# Side-chain replacements in a minibinder for an outer membrane lipoprotein-sorting protein

Target, from Verrucomicrobiota: MKNQLRILILTMIATGLSAVAWSAESEEEIIQSTIELARSYIGPDEKLDALESIHYKGSLLYSSGDLGTIEMVYQKPMRHRMVAVIGERREVSVLDGSEGWTTFERVVDSVPLSMEIFDPIRILIMQSSVREAFSFFRKPDTRNGDITYEGKEIVNGRECVILTYHHGDGIAYQRFIDAESGQVHRTLDSKGVEYLEEGELIVDGLRFPKKMVSTFSTAIGSQSMEFAYSSIDLNKKLPESDFVMPLP

Starting minibinder: DIKEIVDAIIEDIYKNYGNFNKYLKFVKKMLKEVEEDDDDDDDDDEKELNYLIAFLILIYIFFL

Predicted structure:
């Protein structure tokens, strides 16, 4: 009886260890195969890895109305520029490495109406967006970068693998990736904004969404804005002067 | 009411992300200037309020 109990306990422990080890390998295999699938949906690895600049141009739509235009540039190393023209005003926002700023200006003469330098938290968020623009589903290239598997969920009738991309400092992007195609159907960021991708633009053999619908909740209901892209330019770098803060 | 939407977005940003407080005070000043520059054309006022909402949403999406 004592020997049978020892054999039973050892058998149960060994079986439990094998199940835990098998489960851990299965999750890592799911993560890696999902990354490969999601990247293949966009295009060839060598083209993704060779990107140095991505320049989006499009329209901003709110309440079914076209309110203005937006340009967004992501550029290595660690640079971002956003220009929104809405009515008589232009907002320019820039990240240059570890510094960032924003201005409002009049469209007619480009005279600055205000300027603000971003605090460290805003810089971390902007840096994470540059990492997301160039990582193409690989682990964020930062000290505490990580990917976690959250399971599976049905989104718009499609089975999705859910991966969370951690940048540290409470900044994360949770992506819902079609388990068959590799298409991202939904992204949820750490502040609760939902991003839905629709349509496609093919640029140099790379697949980008034609439209992105951003949705978030307020105390009085949900708000949404549409980004409808007209063009995407690859590797057309902006000059360094476009990222320099304007001085009086 | 569009003004209520503006106020709700500003309040949400302020409560949850207080680091943008100076920026939100500037946007509130712009909203007040739009309201005081009323020339009895309600369509123009609604359009200006939608412009302010669009700027606030961009801040929310990209910087919070």
């Amino acid at each position: 009886m004592k020997n049978q109990l020892r054999i039973l306990i050892l058998t149960m422990i060994a079986t439990g260890l094998s199940a835990v080890a098998w489960s851990a390998e299965s999750e890592e295999e799911i993560i890696q195969s999902t990354i490969e699938l999601a990247r293949s949906y966009i295009g060839p690895d060598e083209k993704l890895d060779a990107l140095e600049s991505i320049h989006y141009k499009g329209s901003l739509l709110y309440s079914s109305g076209d309110l203005g235009t937006i340009e967004m540039v992501y550029q290595k190393p660690m640079r971002h520029r956003m220009v929104a023209v809405i009515g008589e005003r232009r907002e320019v926002s820039v990240l240059d490495g570890s510094e960032g700023w924003t201005t409002f200006e009049r469209v007619v003469d480009s005279v600055p109406l205000s300027m603000e330098i971003f605090d460290p938290i805003r810089i971390l968020i902007m840096q994470s967006s540059v990492r997301e623009a160039f990582s193409f589903f690989r682990k964020p290239d930062t000290r505490n970068g990580d990917i976690t598997y959250e399971g599976k969920e049905i989104v718009n009738g499609r089975e999705c693998v859910i991966l969370t991309y951690h940048h540290g400092d409470g900044i994360a992007y949770q992506r819902f990736i079609d388990a068959e195609s590799g298409q991202v159907h939904r992204t949820l960021d750490s502040k609760g904004v939902e991003y839905l991708e629709e349509g496609e633009l093919i640029v140099d053999g790379l697949r980008f969404p034609k439209k992105m619908v951003s949705t978030f909740s307020t105390a009085i209901g949900s708000q949404s804005m549409e980004f409808a892209y007209s063009s995407i330019d690859l590797n057309k770098k902006l000059p360094e002067s476009d990222f320099v803060m304007p001085l009086p | 009411d569009i003004k209520e939407i503006v106020d709700a977005i500003i309040e949400d940003i302020y409560k949850n992300y207080g680091n943008f407080n100076k920026y939100l005070k500037f946007v509130k000043k712009m909203l007040k200037e739009v309201e005081e520059d009323d020339d009895d054309d309600d369509d123009d006022d609604e359009k200006e309020l939608n412009y302010l909402i669009a700027f606030l949403i961009l801040i929310y999406i990209f910087f919070l």

The target site is largely a hydrophobic surface of strands, including L60, Y62, M82, I86, F216, M225 and F227, with charged R89, E91, R122 and K191 alongside. The binder's third helix lies against it, flanked by contacts from the other two helices. All structures, and all verdicts on whether binding strengthens or weakens, are computed rather than measured.

## Candidate 1: D12→Y and Y60→G

Binder D12, in helix 1, has no stable target contact, while Y60, in helix 3, rests against target K191, V193 and F216. The predicted effect is negative. The binder shifts, and Y12 reaches target F216, S217 and the K191 backbone, but G60 holds nothing. Losing the ring at 60 may outweigh the gain, though neither replacement is tested alone.

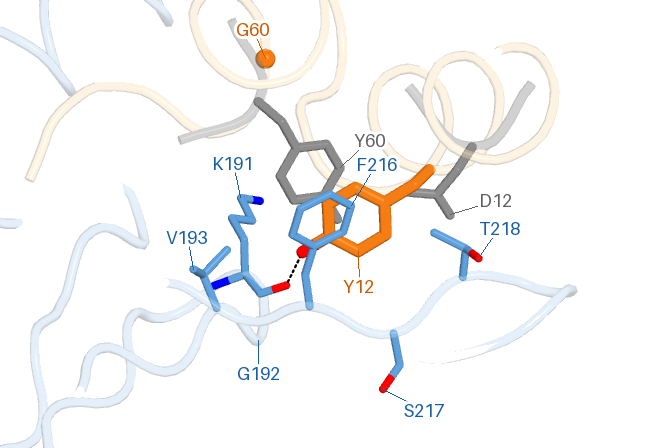
D12→Y and Y60→G near target K191, V193 and F216, with old side chains gray, new ones orange and target residues blue. In every panel, a dashed line is a polar contact in that particular model; the text goes by what most predictions agree on, which may be fewer bonds.

## Candidate 2: E4→S

In helix 1, binder E4 only grazes target I220. Predicted binding is essentially unchanged. Serine makes the same faint contact, suggesting that this side chain contributes little.

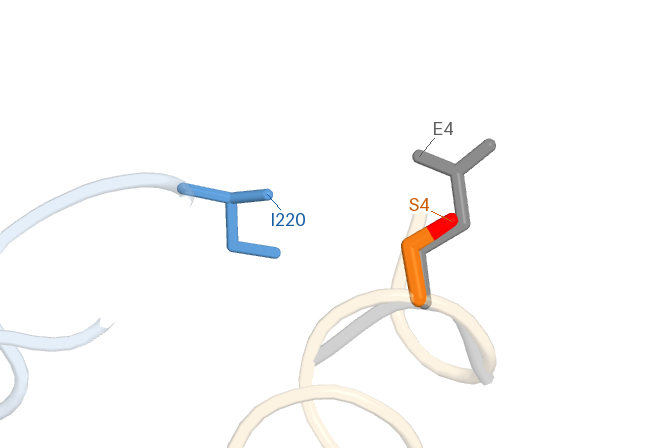
E4→S beside target I220.

## Candidate 3: I53→F

Binder I53, in helix 3, leans on target Y62. This replacement has a negative predicted effect. F53 keeps Y62 and adds target M225, but binder Y51 loses target L67 and binder I57 loses Y62. The larger ring may disturb its neighbors' fit.

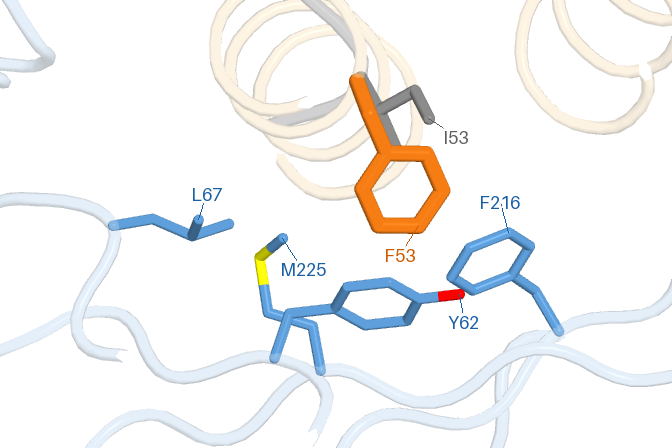
I53→F with target Y62, L67, F216 and M225.

## Candidate 4: F26→M and L58→F

Binder F26, in helix 2, touches target F104 and S114; L58, in helix 3, nestles against target L60, M225 and F227. For the pair, the prediction is negative. No reliable pose emerges, so contacts cannot explain the result or assign it to either replacement.

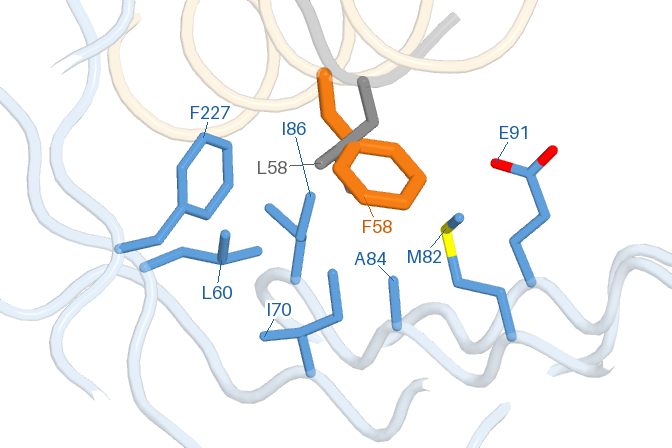
L58→F among target L60, I70, M82 and F227.

## Candidate 5: N19→P

Binder loop residue N19 brushes target D119 and I121. The predicted effect is neutral. Proline makes no lasting contact, and the loop apparently tolerates its rigidity.

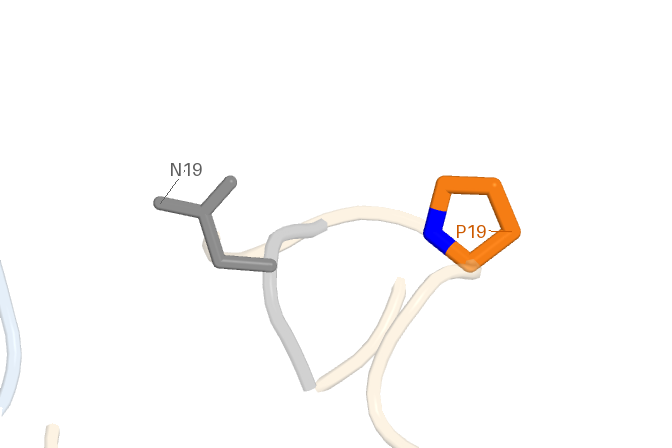
N19→P with the old binder overlaid on the new pose and no target residue close enough to draw.

## Candidate 6: F55→M

From helix 3, binder F55 contacts target I86, R89, E91 and F104. Binding is predicted to stay about level. M55 retains R89 and F104, and binder I59 now also meets F104, so a flexible hydrophobic chain seems an adequate substitute. The baseline keeps F55.

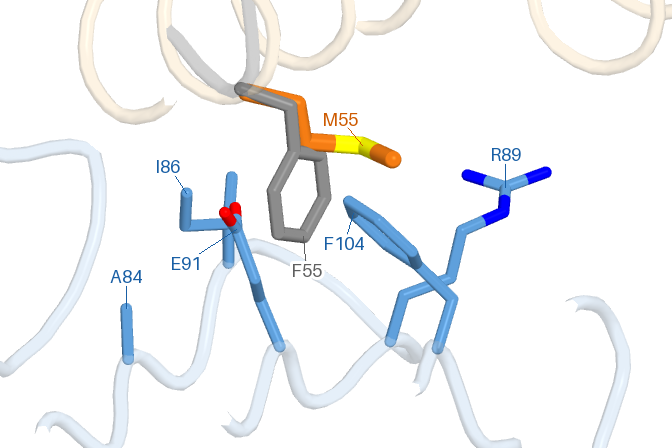
F55→M with target I86, R89, E91 and F104.

## Candidate 7: I2→T and I59→W

Binder I2, in helix 1, makes no persistent target contact, and I59, in helix 3, just reaches target E91. Together the replacements have a positive predicted effect and form the new baseline. T2 remains off the interface, while W59 hydrogen-bonds to E91 and lies against target F104. Tryptophan, a broad ring with an NH donor, suits this mixed surface and is the likelier cause, although it is not tested separately.

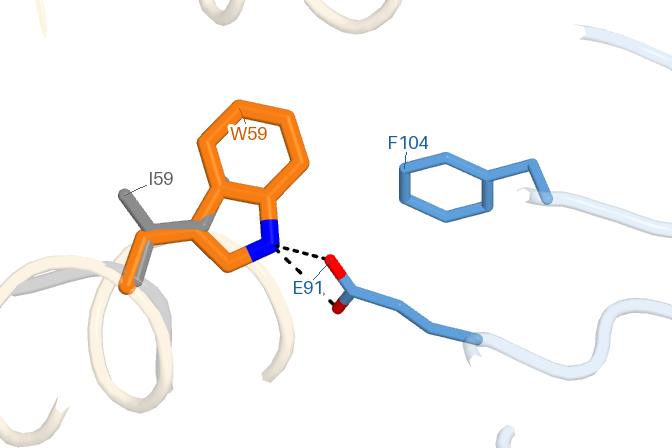
I59→W beside target E91 and F104.

## Candidate 8: Y51→E

Binder Y51, in helix 3, covers target L67, I86 and G87. Little changes in predicted binding, and tyrosine stays. E51 touches only I86, which suggests the other contacts are dispensable here.

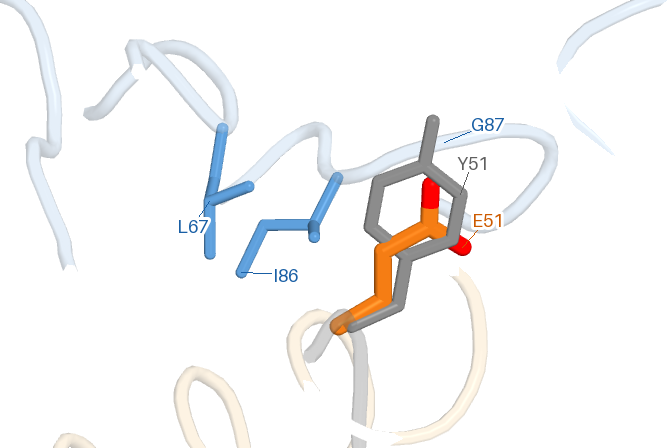
Y51→E with target L67, I86 and G87.

## Candidate 9: L58→I

Binder L58 sits against target L60, M225 and F227. The prediction is neutral, leaving the baseline as it is. I58 meets target M82 instead, and binder E33 gains a salt bridge to target R89. This hydrophobic patch seems to accept either aliphatic shape.

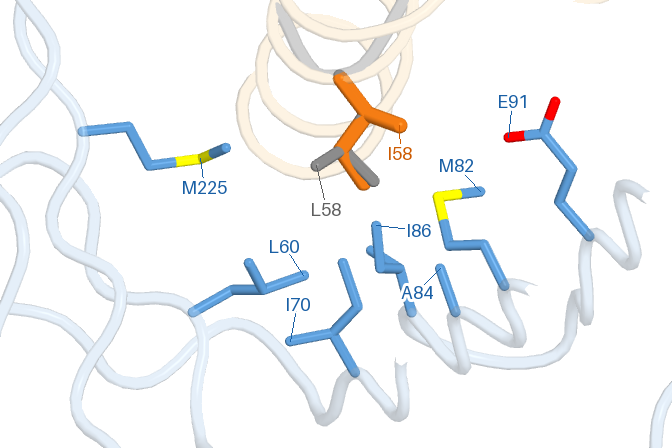
L58→I among target L60, M82 and M225.

## Candidate 10: E48→K

In the current baseline, binder E48 of helix 3 is in marginal contact with target R89. The predicted effect of reversing its charge is negative. K48 finds no stable partner, the pose moves, and binder F20 loses target R122. Repulsion between lysine and R89 is a plausible cause.

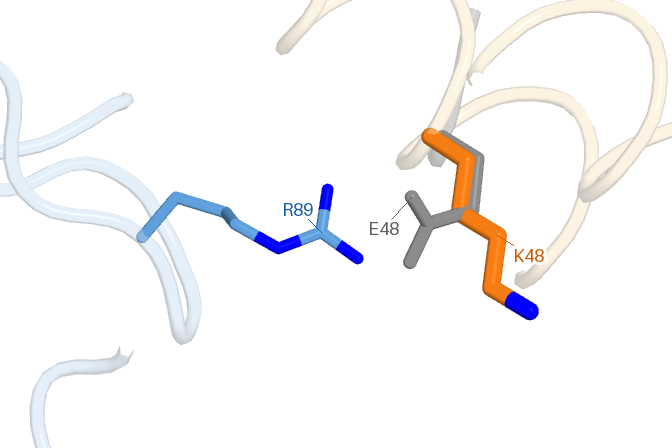
E48→K near target R89.

## Candidate 11: A54→G

Binder A54, in helix 3, presses on target I86. Here the predicted effect is positive, and G54 joins the baseline. Glycine only skims target L67, I86 and M225, while binder K22 gains a salt bridge to target E116 and some other contacts lapse. Removing the methyl may ease a tight fit, but the contacts give no clear explanation.

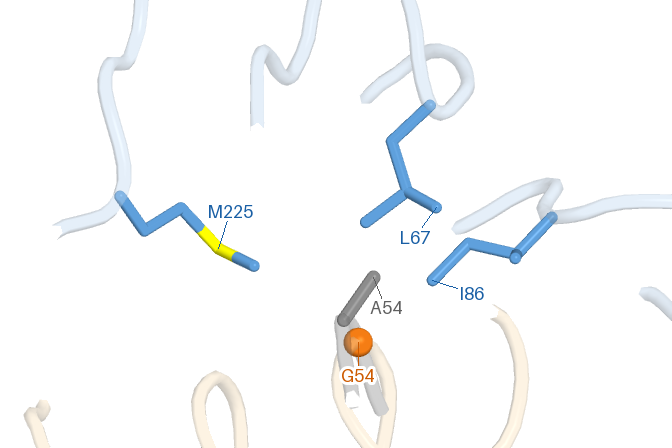
A54→G with target L67, I86 and M225.

## Candidate 12: Y17→M

Binder loop residue Y17 rests on target I121 and I125. The prediction comes out negative. M17 touches target R122 instead, and the salt bridge from binder K22 to target E116 disappears. The aromatic ring may seat this loop better than a flexible chain does.

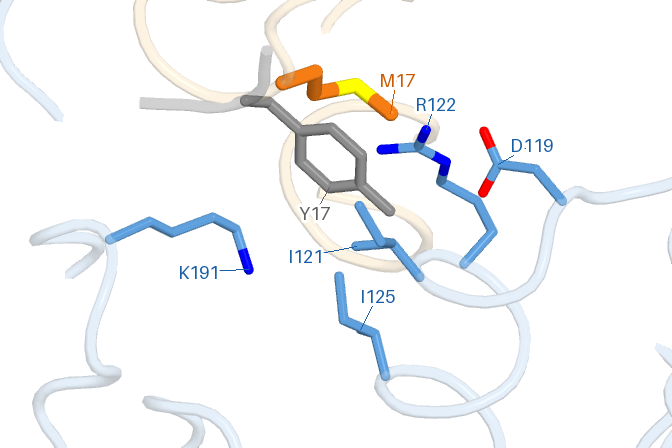
Y17→M near target I121, R122 and I125.

## Candidate 13: Y23→T

Binder Y23, in helix 2, hydrogen-bonds to target E91 and contacts T102. The predicted effect is positive, making this the baseline. T23 has no stable target contact, but the binder repositions. In helix 1, K3 and D7 form salt bridges with target E88 and R89, respectively, and I10 meets target F104. Removing the bulky ring probably permits this arrangement, in which binder Y14 takes over E91 and T102.

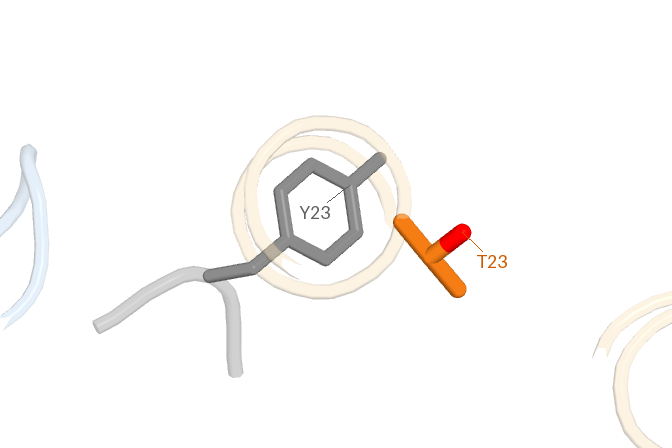
Y23→T with the old binder overlaid on the new pose and no target residue close enough to draw.

## Candidate 14: N16→A and Y17→M

In the binder loop, N16 has no regular target partner, and Y17 now lies against target R122. The predicted effect is strongly negative. A16 makes no lasting contact, M17 scarcely reaches R122, and the pose shifts, losing the contacts of binder K3, D7 and I10. Methionine's earlier result points toward position 17, though A16 may contribute.

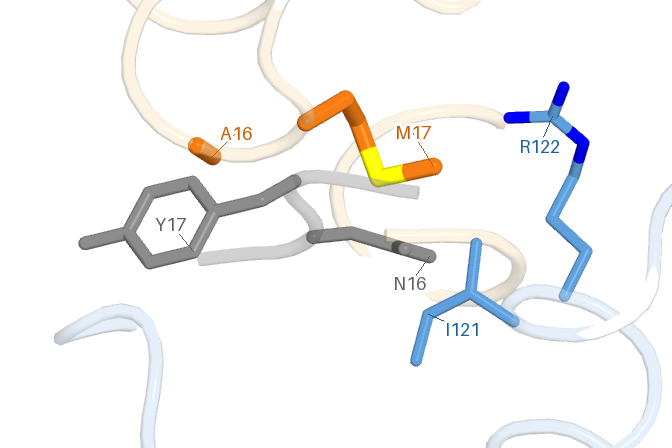
N16→A and Y17→M near target I121 and R122, with the old binder overlaid on the new pose.

## Candidate 15: E48→K

Binder E48 now forms a salt bridge with target R89, while also lying near the like-charged E88. This time the prediction is strongly negative. K48 has no steady contact, and binder K3, D7 and I10 lose their partners as the pose changes. Breaking an established salt bridge may explain why the penalty exceeds that in candidate 10.

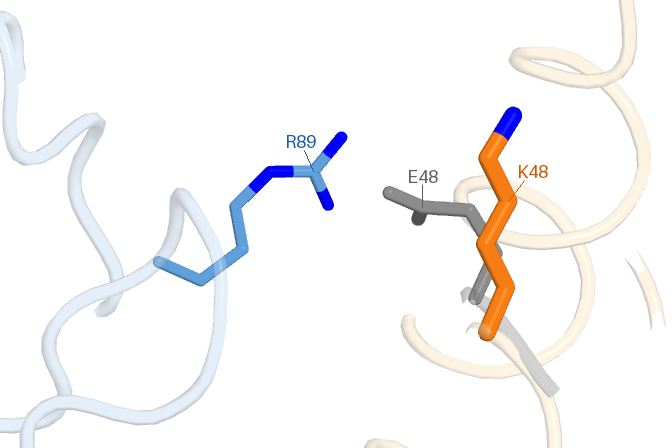
E48→K beside target R89.

## What the predictions favor

Candidate 13 is the best design, carrying I2→T, Y23→T, A54→G and I59→W. Its predicted binding is far better than the starting design's, and its interface is modelled with confidence.

Final minibinder: DTKEIVDAIIEDIYKNYGNFNKTLKFVKKMLKEVEEDDDDDDDDDEKELNYLIGFLILWYIFFL

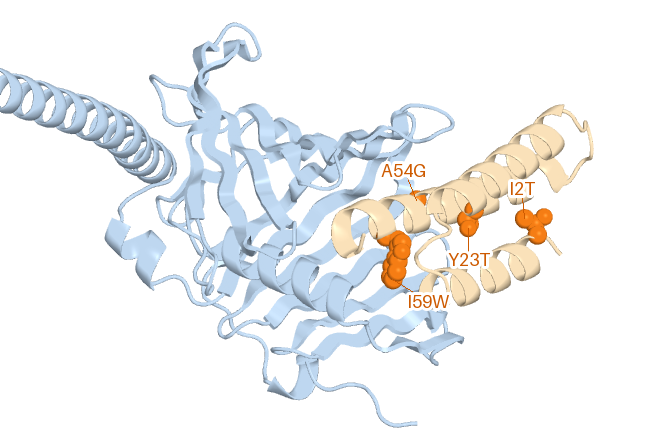
The final complex, with the target pale blue, the binder pale orange and side chains that differ from the start as orange spheres.

The predictions favor a hydrophobic third helix. Binder I53, I57, L58, I61, F62 and F63 cover the surface around target Y62, M82, M225 and F227, though several of these positions are never varied. Binder Y60 adds a ring against target V193 and F216 and a hydrogen bond to the K191 backbone. W59 ends up against target F118 and R122. Glycine is preferred to alanine at binder position 54, and earlier baselines tolerate glutamate at 51, methionine at 55 and isoleucine at 58.

Around this core, the models favor acidic binder residues at 7 and 48 facing target R89, lysine at 3 facing target E88, tyrosines at 14 and 17, and threonine over tyrosine at 23. They disfavor lysine at 48, methionine at 17 and phenylalanine at 53, as well as the pairs D12→Y with Y60→G and F26→M with L58→F.